# A nanobody against a TfoX/Sxy family protein

A tyrosine on one of the target's helices is the landmark of this site, with a glutamate and an arginine on nearby helical turns. The target is a TfoX/Sxy family protein from Enterobacteriaceae, possibly a single domain of it, and the binder is a 119-residue nanobody.

Target sequence: MRVKDLPNLSLQYEIWLWEVGISDVHTLKAYGAKECWLRLRTIKKNCGVKALYALEGAIIGLHEAALPAETRRELYEWFTRQPSLVSE

Starting nanobody: QVQLQESGGGLVQAGGSLRLSCAASGIIISLASGAWYRQTPGKQRERIAIIARNGGTDYVDSVKGRFTISRDDAKNTMYLQMNSLIPEDTAVYYCNLDLVRRGKLYNFWGRGTQVTVSS

Co-folded model of the target and the binder:
């Protein structure tokens, strides 16, 4: 199974993730959504919280809209704590 | 300056065990994702084990159940416990740390340590 075939993801996500060292589903799952998101935003301009939900959904096998409310809340709170890259 | 130093390699008989160490300086290991790679002559370097910042681990099938990646944050050291070694495990083993900082991805590598498994 390829990364692009996971829920919420696409060929574009597969290419971006490959560029940041995440070339297969096993690596994606082992790193988890937060680490993958941090890597992804090193190359993806508008990397917002929707990408984080997409990655978590891909890992646990759910469409991003179907994430459990507690999971979504925890990810959002984590996302808001991440430093801005605007001064870069 | 970031430095990674592998140790614990050497010659071992098939069925034996070795523990590799990767001592890090200039980088806090718990802020990075860790990995062990190995390379045999004429082949591409292969990532065989990973340990994510959250402690999640994964292994390639050829070492799963025999090798264990771990780290000791207090010693700033990553390990690879290698059990039930076979001659096909003979390779140079490299430790790797990946750090995301201020929106950039940095890769750090050790110089490698030789592991030789005799039949």
């Amino acid at each position: 199974m390829r990364v692009k075939d996971l829920p919420n993801l696409s060929l574009q996500y597969e290419i971006w993730l490959w560029e940041v060292g995440i070339s297969d589903v096993h690596t994606l799952k082992a790193y988890g959504a937060k680490e993958c998101w941090l890597r992804l935003r090193t190359i993806k301009k508008n990397c917002g919280v929707k990408a984080l939900y997409a990655l978590e959904g891909a890992i646990i096998g759910l469409h991003e809209a179907a994430l459990p409310a507690e999971t979504r809340r925890e990810l959002y709170e984590w996302f808001t704590r991440q430093p801005s890259l605007v001064s870069e | 300056q970031v430095q990674l130093q592998e140790s614990g390699g050497g010659l071992v008989q098939a069925g034996g065990s070795l523990r590799l160490s990767c001592a890090a300086s200039g980088i806090i290991i718990s802020l990075a994702s860790g990995a062990w790679y190995r390379q045999t002559p004429g082949k591409q370097r292969e990532r065989i084990a990973i340990i994510a910042r959250n402690g999640g681990t994964d292994y390639v099938d050829s070492v799963k159940g025999r090798f264990t990646i771990s780290r000791d944050d207090a010693k700033n050291t990553m390990y690879l416990q290698m059990n039930s070694l076979i001659p096909e495990d003979t390779a140079v083993y490299y430790c790797n740390l990946d750090l995301v900082r201020r929106g950039k991805l940095y890769n750090f590598w050790g110089r490698g340590t030789q592991v030789t498994v005799s039949s």

All structures and binding effects here are computed, with no experimental measurement behind them. Numbering runs sequentially along each chain and follows no antibody scheme.

In the starting model, the nanobody's S33 (CDR1), I50 and A52 (CDR2) surround that tyrosine, target Y31. Binder S33 and R53 pair with target E35, while framework R47 hydrogen-bonds to target T27 and the G21 backbone. From CDR3, D98, V100 and L105 cover target R39, L38 and V20. Each variant is built on, and compared with, the best design so far, called the incumbent. Replacements always refer to the nanobody.

## CDR3 and the target's V20, R39 and T42

The first variant combines R102I and K104I, and it scores far below the starting design. In CDR3, R102 only grazes target L85, and K104 grazes T42. With two isoleucines, the complex can no longer be modelled reliably. Such faint contacts do not explain the drop, though swapping two flexible, charged side chains for branched hydrophobic ones could disturb the loop.

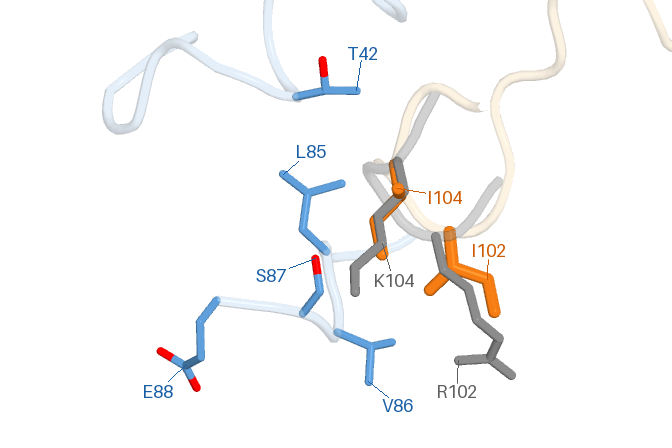
R102I and K104I near target T42 and L85, with old side chains in gray, new ones in orange and target residues in blue. Each close-up shows one of several predicted models, with close polar atoms joined by dashes; the discussion ignores those that don't recur across predictions.

D98T ranks far lower than the incumbent. The aspartate lies against target R39 and forms a salt bridge with it, whereas the threonine variant has no dependable binding geometry. Threonine is similar in size but branched and neutral, so losing the charge pair is a likely cause.

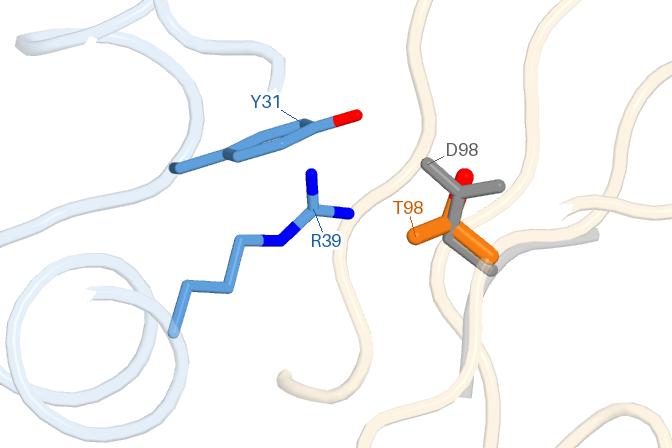
D98T with target Y31 and R39.

A52I together with D98Q is predicted to bind much more weakly. The small A52 rests against target Y31, where isoleucine may be too bulky, and glutamine cannot match D98's negative charge opposite R39. The model finds no convincing placement, and either replacement could be responsible.

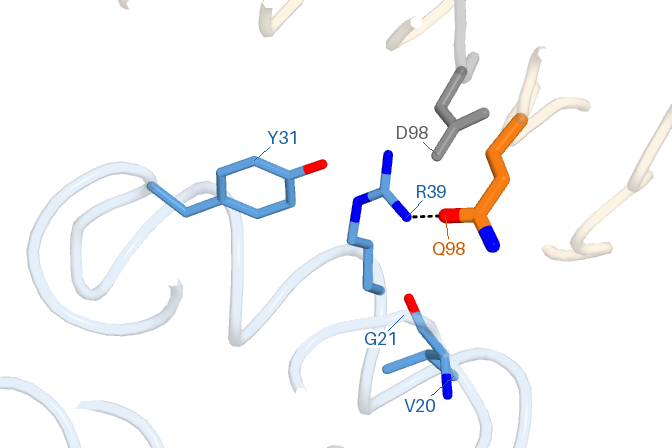
D98Q with target V20, Y31 and R39.

With L105S, the design comes out far behind in the prediction. L105 in CDR3 makes a hydrophobic contact with target V20, and the serine variant's position on the target is uncertain. A short, polar side chain presumably leaves that valine uncovered.

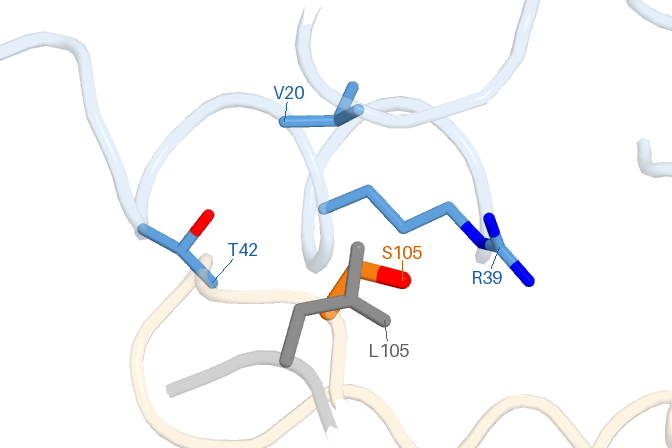
L105S laid onto the earlier design's pose, with target V20, R39 and T42.

The pair K104Y and L105F is greatly inferior by the score. Aromatic rings replace both the lysine at the edge of target T42 and the leucine against V20, and no reliable complex results. Phenylalanine keeps position 105 hydrophobic, so shape may matter there, but the tyrosine could equally be the problem.

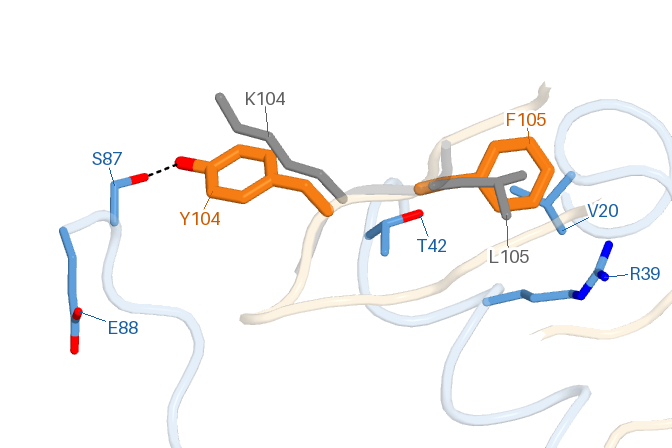
K104Y and L105F with target V20, R39 and T42.

## Around the target's Y31, E35 and T42

R53S scores about level with the incumbent, which stays in place. The CDR2 arginine forms a salt bridge with target E35, while serine hardly reaches it. This charge pair apparently contributes little overall, perhaps because holding a long side chain still and stripping water from both charges offsets the attraction.

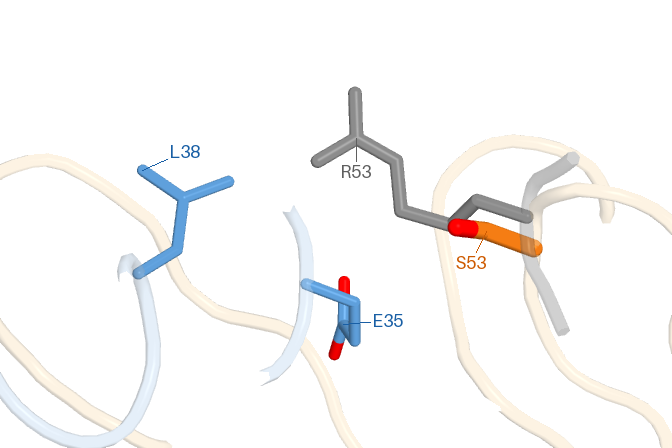
R53S with target E35 and L38.

Combining S33T with R53N gives a variant that ranks much lower. S33 sits against target Y31 and hydrogen-bonds to E35, R53 supplies the salt bridge, and the variant has no trustworthy docked structure. Since R53S is tolerated, suspicion falls on threonine's extra methyl group beside Y31, although neither replacement is tested alone.

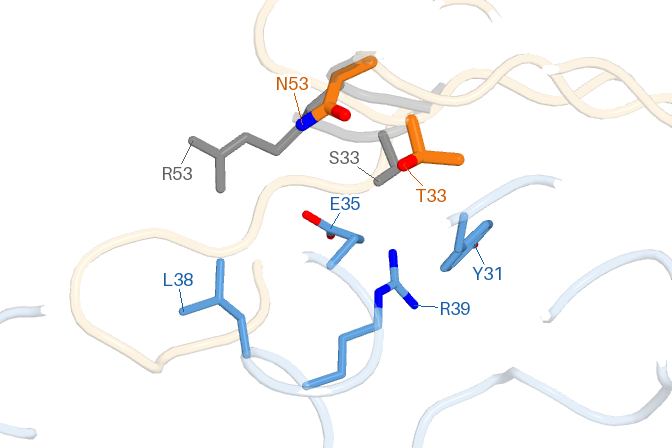
S33T and R53N with target Y31, E35 and R39.

K104R leaves the predicted binding essentially unchanged and is not carried forward. Arginine brushes target T42 just as lysine does. That fits a peripheral position where one long, positive side chain can stand in for another.

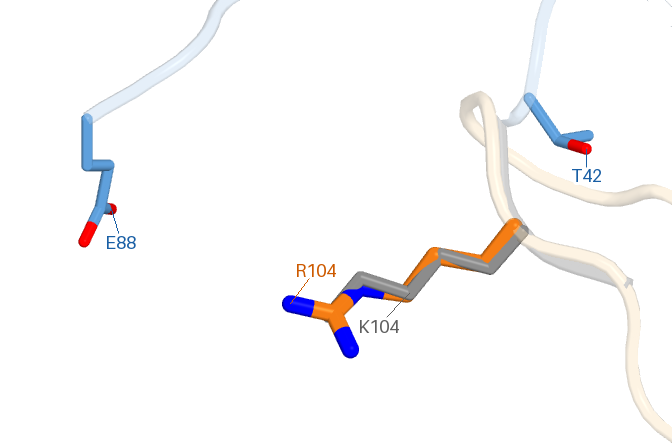
K104R with target T42 and E88.

I50F comes out far behind in the prediction. The CDR2 isoleucine nestles among target T27, A30 and Y31, and with phenylalanine the model cannot settle on a binding mode. A ring beside a tyrosine can be favorable, but this space is probably too confined for one.

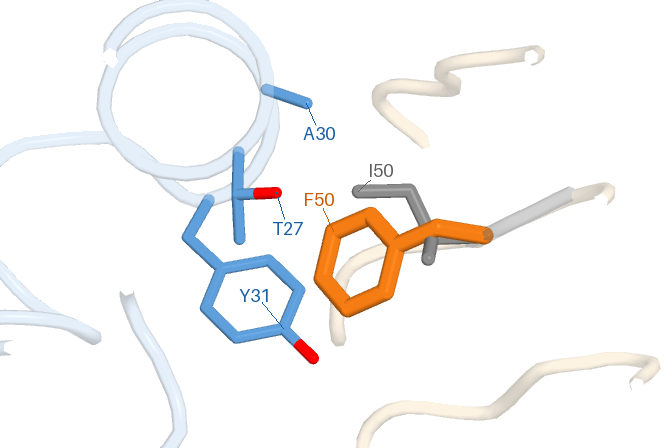
I50F laid onto the earlier design's pose, with target T27, A30 and Y31.

S33Y with G103P scores far below the incumbent. Tyrosine replaces the small serine next to target Y31 and E35, and proline replaces a CDR3 glycine that skims T42 and L85. The resulting complex is too uncertain to read. Crowding at Y31 and a stiffened loop are both plausible causes.

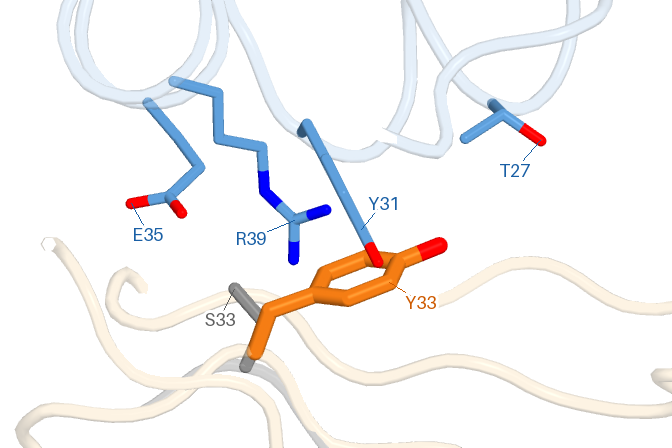
S33Y laid onto the earlier design's pose, with target T27, Y31, E35 and R39.

## CDR2 beside the target's A30

The G56P variant is predicted to bind more weakly. G56 makes only marginal contact with target A30, and the proline version cannot be placed with confidence. Proline restricts the backbone and has no amide hydrogen, so it may not fit the turn this part of CDR2 adopts.

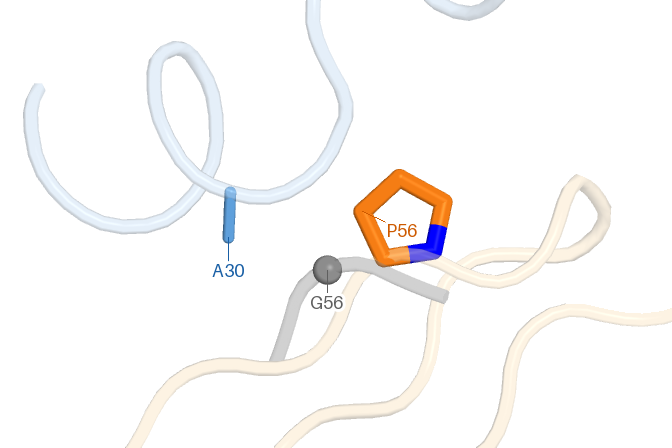
G56P with target A30.

G56N ranks higher and becomes the incumbent. Where glycine scarcely meets target A30, asparagine lies against it and hydrogen-bonds to its backbone. Asparagine also tolerates many backbone angles typical of glycine, so it probably adds this contact without straining the turn. The gain comes even though the hydrogen bond from binder S33 to target E35 disappears.

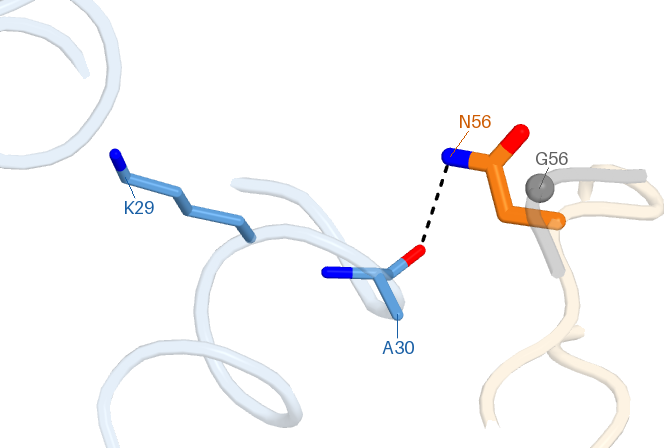
G56N with target K29 and A30.

## The target's V20 and R39 from CDR3

On the G56N background, L105W is far inferior by the score. Tryptophan keeps leucine's contact with target V20 and extends to G21. Elsewhere, binder R47 gains a salt bridge with target D24, and binder V100 reaches T42. These added contacts do not explain the result, and they show that a busier modelled interface need not score better.

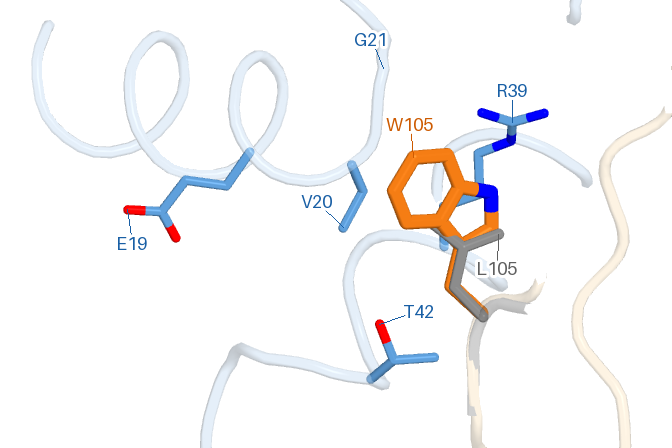
L105W with target V20, G21, R39 and T42.

L105R also scores far below the incumbent. The leucine's contact with target V20 gives way to an unreliable model of the complex. Arginine brings a charge to a hydrophobic spot, near the target's own positive R39. With smaller, larger and charged residues all faring badly, leucine's size and nonpolar shape both appear to matter.

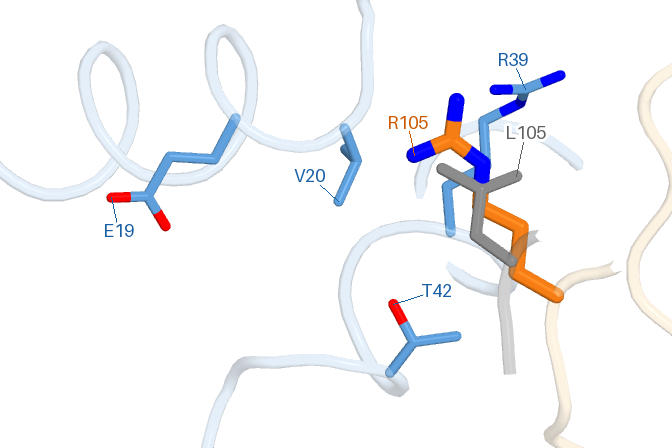
L105R with target V20, R39 and T42.

A52S plus D98E is predicted to bind far more weakly. Serine adds a hydroxyl where alanine meets target Y31, and glutamate lengthens the side chain that pairs with R39. No credible arrangement emerges. Keeping the negative charge does not save this variant, but the A52S replacement prevents a verdict on glutamate itself.

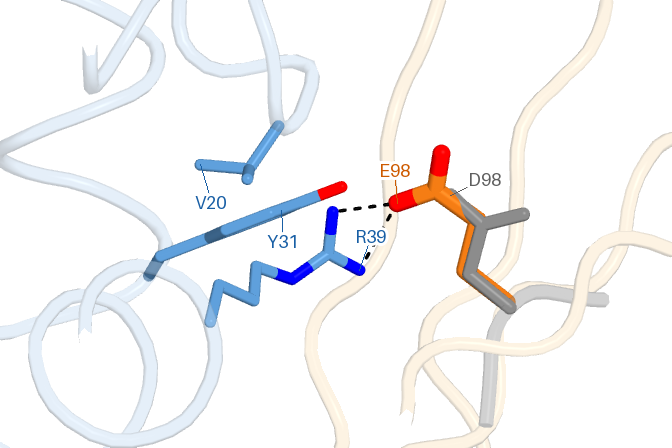
D98E with target V20, Y31 and R39.

## The target's H26, Y31 and R39

I50L together with R53S comes out ahead in the prediction, and both are carried forward with G56N. In the outgoing incumbent, I50 contacts target T27 and Y31, whereas leucine contacts only Y31. S53 gives up the salt bridge to E35, and the neighboring binder N54 gains a hydrogen bond to the Y31 backbone.

One reading is that CDR2 settles more comfortably against the helix. R53S alone makes little difference on the starting background, which hints at a role for leucine, but I50L is never isolated and the credit belongs to the pair.

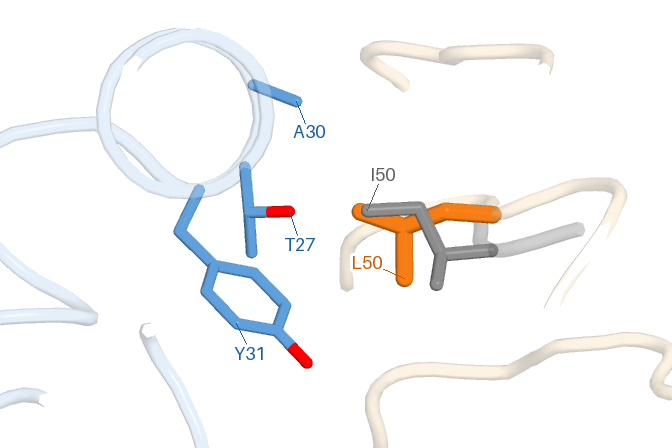
I50L with target T27, A30 and Y31.

D58S with D98Y ranks far lower than this new incumbent. D58 in CDR2 rests against target H26, and D98 holds the salt bridge to R39. With both negative charges gone, the predicted docking is unreliable. The result agrees with the other replacements of D98, though D58S may contribute.

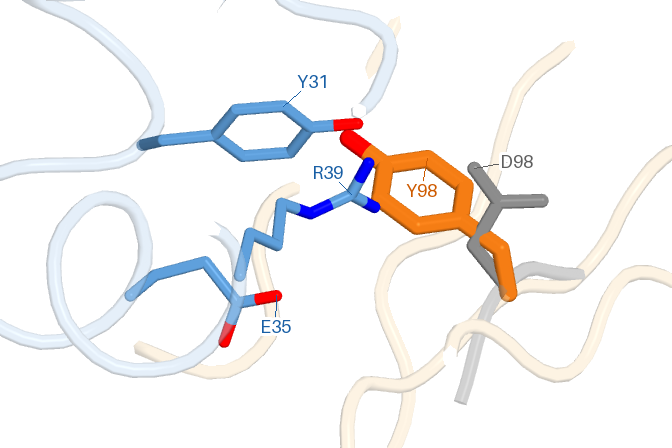
D98Y laid onto the earlier design's pose, with target Y31, E35 and R39.

## What the target wants from a binder

The best design overall carries I50L, R53S and G56N. It scores far above the starting nanobody, and its predicted interface is moderately confident.

Final nanobody: QVQLQESGGGLVQAGGSLRLSCAASGIIISLASGAWYRQTPGKQRERIALIASNGNTDYVDSVKGRFTISRDDAKNTMYLQMNSLIPEDTAVYYCNLDLVRRGKLYNFWGRGTQVTVSS

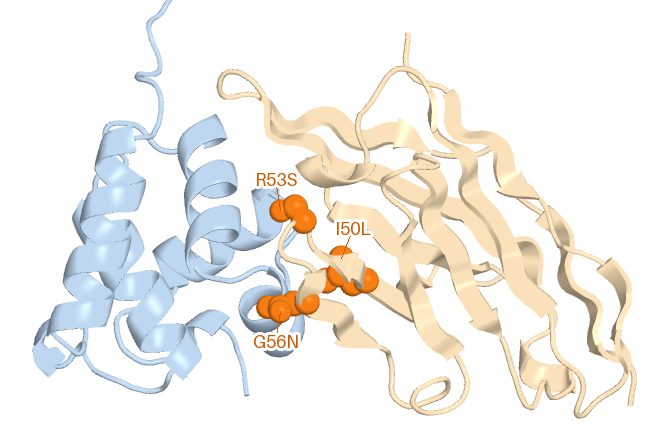
The whole final complex, with the target in pale blue, the binder in pale orange and side chains that differ from the start as orange spheres.

The predictions favor compact side chains around target Y31: serine at binder position 33, alanine at 52 and an aliphatic residue at 50, where the best design has leucine. They also favor asparagine at 56, hydrogen-bonding to the target's A30 backbone, and the final model has binder N54 doing the same at Y31.

Target R39 appears to want the short, negative D98, and target V20 the medium-sized, hydrophobic L105. Binder R47 at target T27, D58 at H26 and V100 at L38 and R39 complete the modelled interface, although their individual contributions are untested. A salt bridge to target E35 looks dispensable, and binder position 104 accepts lysine or arginine.

The predictions argue against phenylalanine at 50, proline at 56, loss of the charge at 98, and small polar, bulky or charged residues at 105. Enlarging 33 or 52, or making the CDR3 tip hydrophobic or rigid, also looks risky, though that evidence comes only from paired replacements.